Mutational analysis of a minibinder against a PUA-like domain-containing protein

Target sequence: MTPLPLHEKKALLSWIEGTFGIPIKRLEPLLLFKKGRDIWMASPQLQEIALPSTTRAGARLARQDRRSYRLTTPAIQLLGRWATRRVVEITTQEGERYIRGEDLTLDSPPSIPRGQVIVRVHGRPLGSGLLEGEGIKNQIPVAQRVRKVL

Starting binder sequence: MGEVEISESVDEERGRIAIVVEPKEPDEELERMFEEALKELKKELGKKYNIGFNAEPGPVFAVAAVADPKELERVREELLKVIEEVYEEWKRRQ

The target was the rRNA small subunit methyltransferase F RNA-binding PUA-like domain-containing protein of an Aquificota bacterium. The 94-residue binder faced target strand residues L31, F33, K35 and W40, bordered by the N-terminal M1, E28 and P29, and loops carrying S43, P44, R56 and A57. All structures and binding effects were predicted by computation, not measured in a laboratory. Each variant was made from and compared with the reference, the best design so far. Mutated positions belong to the binder.

1. With E to L at position 5, E to Q at 35 and N to D at 50, the binder was predicted to hold the target far less firmly. No reliable complex emerged. Leucine could not supply the side-chain hydrogen bond from E5 to the target's M1 backbone, but the three mutations were not separated.

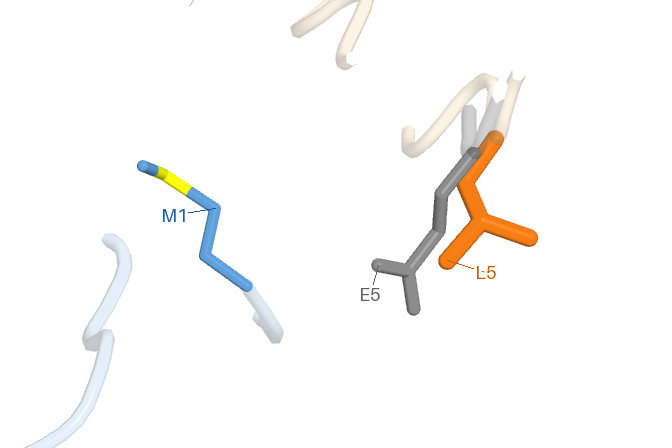
E to L at position 5, overlaid on the reference pose near target M1, with the old side chain gray, the new one orange and target residues blue. The close-ups each come from a single predicted structure, whose polar contacts are dashed; a bond that most other predictions lack is treated as absent in the text.

2. If adopted, V to H at position 60 was expected to leave the target more weakly held. Histidine lay against target M1 and W40 as valine had, while binder E5 lost its hydrogen bond to M1. The more polar ring may have suited these hydrophobic neighbors less well.

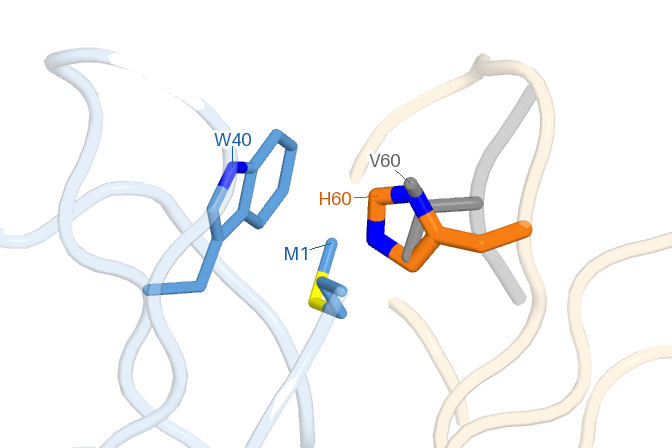
V to H at position 60, with target M1 and W40.

3. Changing V to A at position 63 gave a far tighter predicted hold. Valine, in the fourth strand, had made no stable target contact, whereas alanine rested against target S43 and P44. Binder F61 gained target W40 and A57, and binder P59 replaced V60 against M1. The smaller side chain probably let the strand settle closer, outweighing the lost hydrogen bonds from binder E5 and K42 to target M1 and Q47. This variant became the reference.

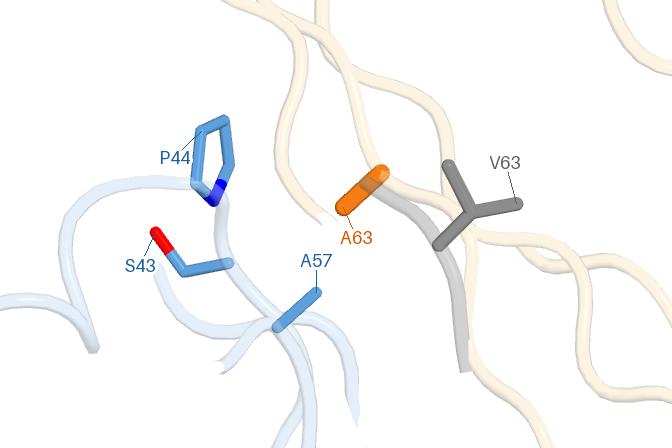
V to A at position 63, with target S43, P44 and A57.

4. With E to R at position 22, K to L at 42 and A to D at 63, the modelled hold was far less firm. The binder could not be placed reliably. Arginine put a positive charge where E22 had formed a salt bridge with target K35, and aspartate brought charge to the close fit against target S43 and P44. Either could have been costly.

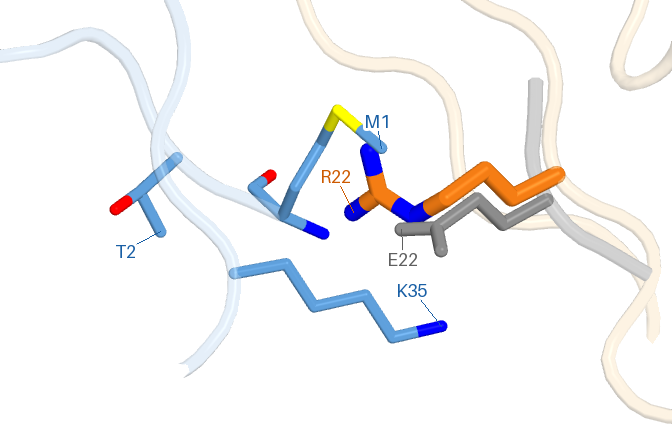
E to R at position 22, overlaid on the reference pose near target M1, T2 and K35.

5. Adopting E to Y at position 8, I to Y at 17 and N to Q at 54 was expected to weaken binding greatly. The binding mode was uncertain. E8 and I17 had only grazed the target, but N54 had hydrogen-bonded to the backbone of target A57 and G58, a geometry that the longer glutamine may have missed.

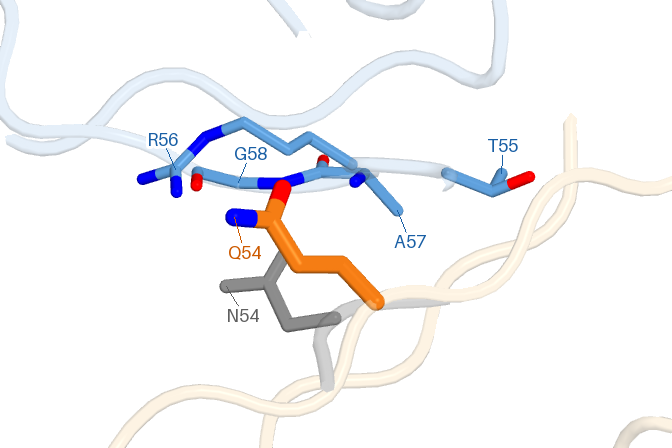
N to Q at position 54, overlaid on the reference pose near target R56, A57 and G58.

6. The mutation was P to K at position 23, and the predicted hold was far looser. Neither residue contacted the target consistently. Binder P59 lost target M1, and F61 lost W40 and A57, despite new contacts from binder E5, A18 and V60. Proline's rigidity may have helped position the neighboring part of the binder.

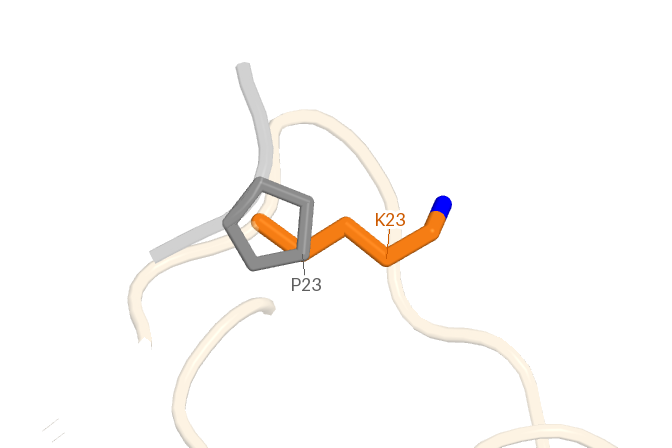
P to K at position 23, with no target residue near enough to draw.

7. With R to E at positions 14 and 16 and N to I at 54, the binder was computed to hold the target far less firmly. No dependable pose was found. Both arginines had lain against target P29, with R14 salt-bridged to E28 and R16 hydrogen-bonded to S43 and Q45. Glutamates would probably repel E28, and isoleucine lacked the hydrogen-bonding amide of N54.

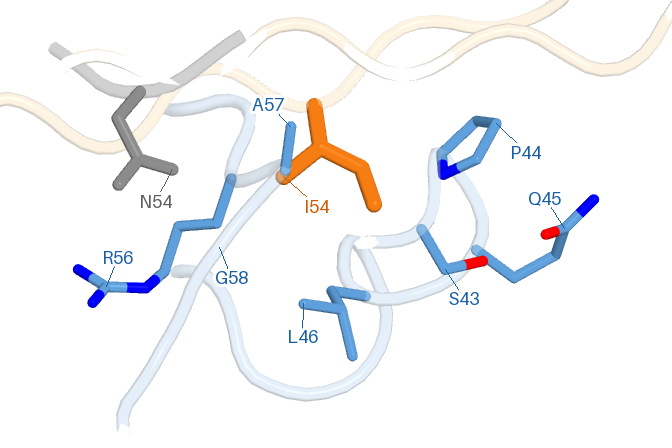
N to I at position 54, overlaid on the reference pose near target R56, A57 and G58.

8. Were E to N at position 8 adopted, the target would be held about equally tightly, by prediction. Both residues only brushed target P3 and F33, suggesting that the charge mattered little here. The reference was kept.

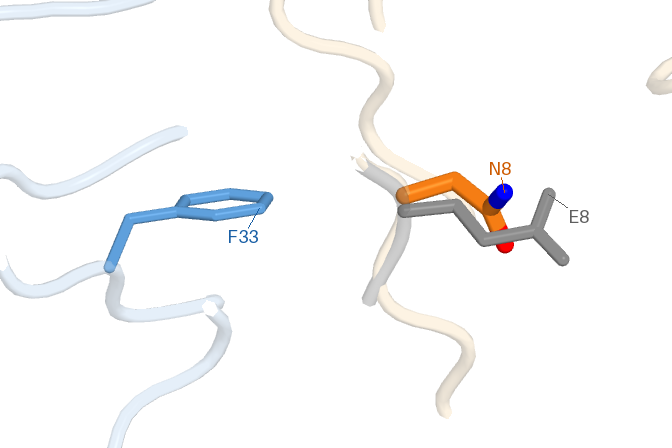
E to N at position 8, with target F33.

9. Changing A to D at position 18 made the predicted hold far looser. Alanine, in the second strand, had sat against target L31 and F33, whereas the variant had no reliable placement. A larger, charged group probably fitted poorly against this hydrophobic patch.

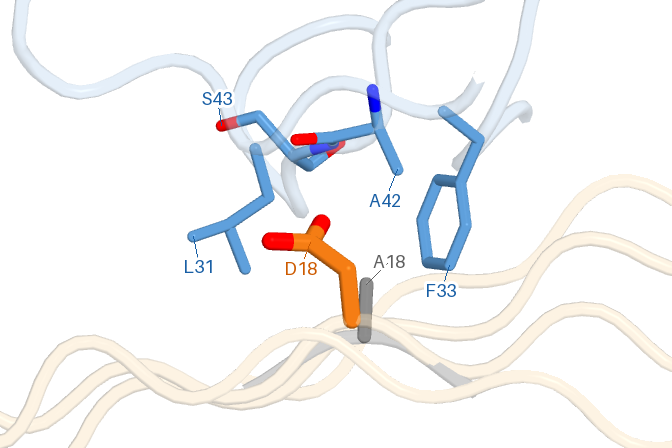
A to D at position 18, overlaid on the reference pose near target L31 and F33.

10. With S to V at position 7, E to M at 22 and E to Y at 56, the modelled hold was far less firm. The complex was poorly defined. The mutations removed the side chains that had hydrogen-bonded to the target's M1 backbone (S7, E22) and paired with its K35 (E22) and R56 (E56). Their separate costs were unknown.

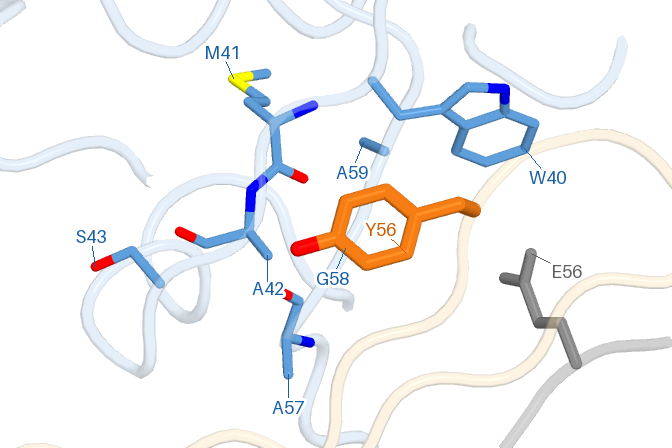
E to Y at position 56, overlaid on the reference pose near target W40, G58 and A59.

11. If adopted, R to K at position 14 was expected to leave the target far more weakly held. Lysine kept the charge but neither the salt bridge with target E28 nor the contact with P29. The binder shifted, its N54 losing a hydrogen bond to target A57 and its A63 leaving S43. Arginine's reach and flat guanidinium group apparently mattered.

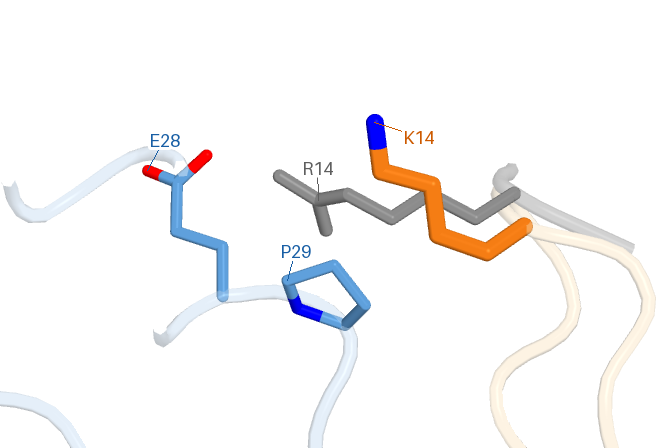
R to K at position 14, with target E28 and P29.

12. The mutation was A to V at position 18, and the predicted hold was far looser. No trustworthy pose remained. Valine should have suited target L31 and F33 chemically, so this result, alongside that for aspartate, suggested room for only a small side chain.

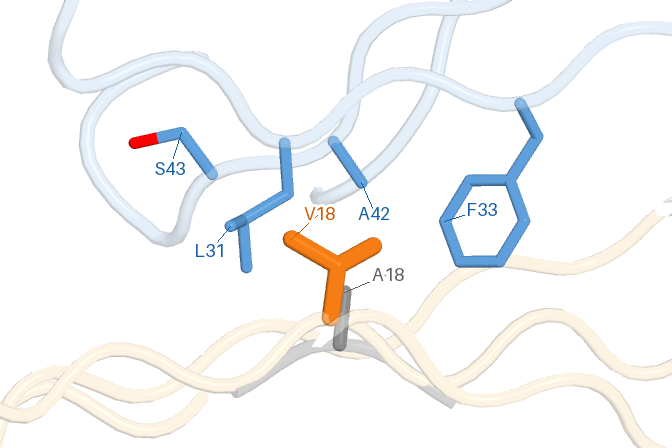
A to V at position 18, overlaid on the reference pose near target L31 and F33.

13. With S to M at position 9, E to Q at 22 and N to H at 54, the binder was predicted to hold the target far less firmly. Its placement was unresolved. Methionine added bulk beside target F33, glutamine could not form the salt bridge with target K35, and histidine altered the group facing the target's A57 and G58 backbone. No single cause could be assigned.

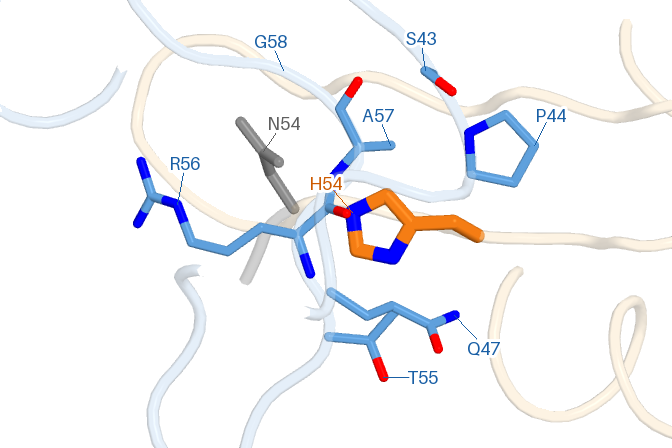
N to H at position 54, overlaid on the reference pose near target R56, A57 and G58.

14. Adopting E to R at position 8, R to Y at 14 and G to A at 52 was expected to weaken binding greatly. No reliable complex formed. E8 and G52 had made only marginal contacts, so losing the arginine paired with target E28 was a plausible, unproven cause.

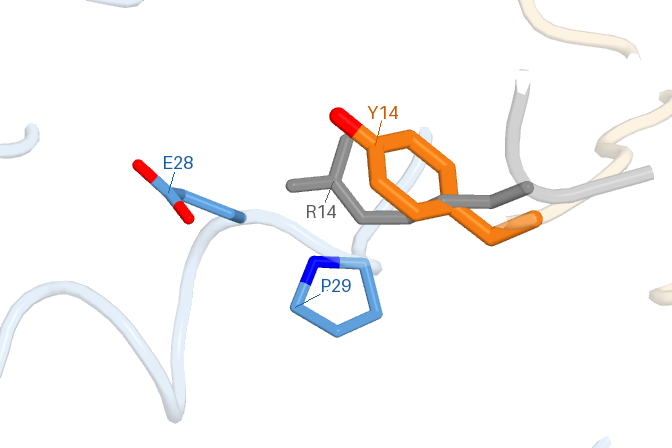
R to Y at position 14, overlaid on the reference pose near target E28 and P29.

15. Changing S to V at position 9, L to F at 38 and A to S at 67 gave a tighter predicted hold. Serine had met only target F33, whereas valine also reached P3 and L31, and binder R16 gained L31. Positions 38 and 67 had no stable target contact before or after. Fuller coverage of the hydrophobic patch was a plausible explanation, although valine was not tested alone. All three mutations entered the reference.

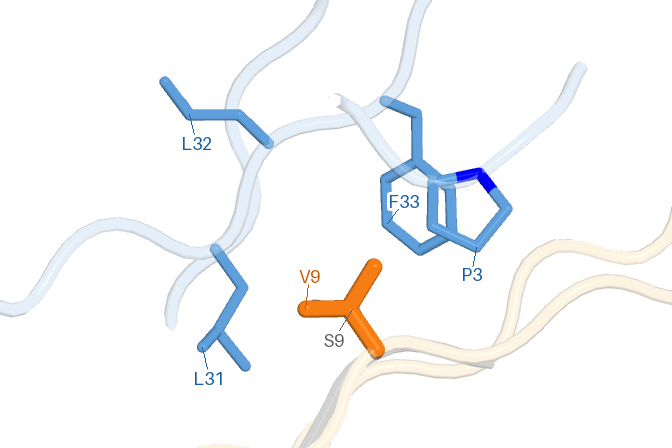
S to V at position 9, with target P3, L31 and F33.

16. With F to E at position 53, the modelled hold was far less firm. Phenylalanine had only skimmed target R56 and A57, and glutamate only A57. The binder nevertheless moved, its R16 losing target P29 and S43 and its F61 losing M1. The aromatic ring may have supported the binder's own fold around the third strand.

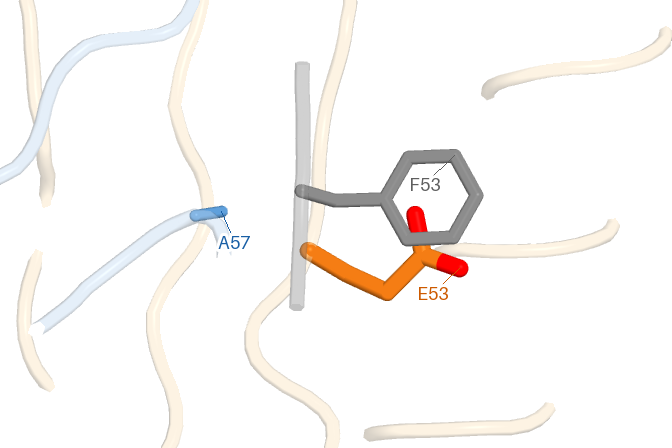
F to E at position 53, with target A57.

17. Were E to D at position 8, R to I at 14 and E to Q at 56 adopted, the target would be held far more weakly, by prediction. The pose was indeterminate. E8 and E56 had been peripheral in this reference, while isoleucine could not pair with target E28, consistent with the other substitutions of R14.

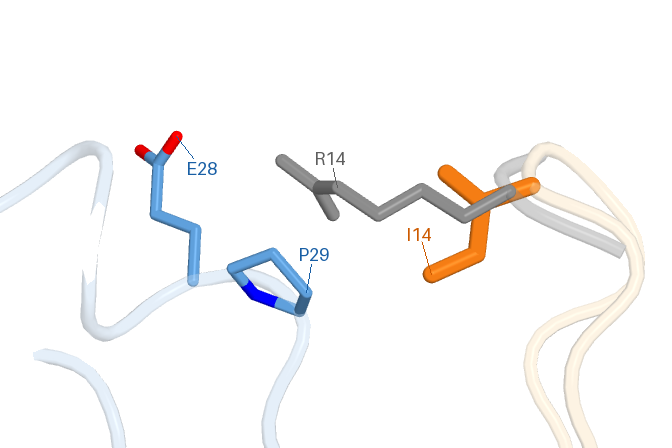
R to I at position 14, overlaid on the reference pose near target E28 and P29.

The best design was variant 15, carrying V9, F38, A63 and S67. It was predicted to bind far better than the starting design, with a confidently modelled interface.

Final binder sequence: MGEVEISEVVDEERGRIAIVVEPKEPDEELERMFEEAFKELKKELGKKYNIGFNAEPGPVFAAAAVSDPKELERVREELLKVIEEVYEEWKRRQ

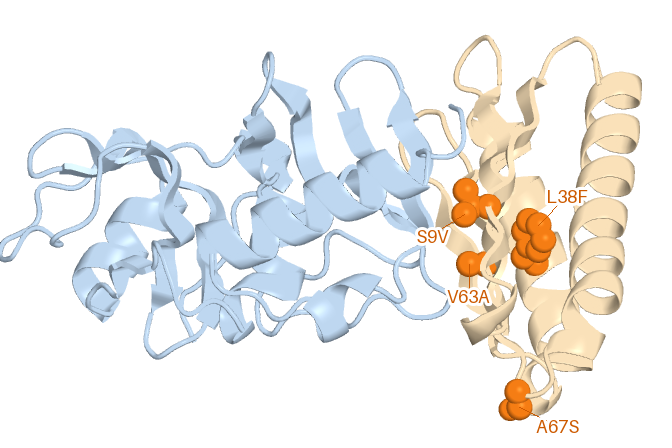
The final complex, with the target pale blue, the binder pale orange and side chains differing from the start as orange spheres.

The predictions favored a close, hydrophobic center. Binder V9, A18 and V20 covered target F33 and its neighbors, while binder P59 and F61 covered target M1 and W40. Alanine was preferred at position 18, against target L31 and F33, and at 63, against target S43 and P44. Even valine was disfavored at both.

Around this center, the predictions favored specific polar side chains: arginine at 14 for target E28 and P29, arginine at 16 for P29 and S43, glutamate at 22 for K35, serine at 7 for the M1 backbone, and asparagine at 54 for the A57 and G58 backbone. Only R14 among these was tested alone, and lysine did not substitute for it. Other changes to avoid were charge at position 18, histidine at 60, and replacing P23 or F53 with a charged residue, despite their minimal target contact.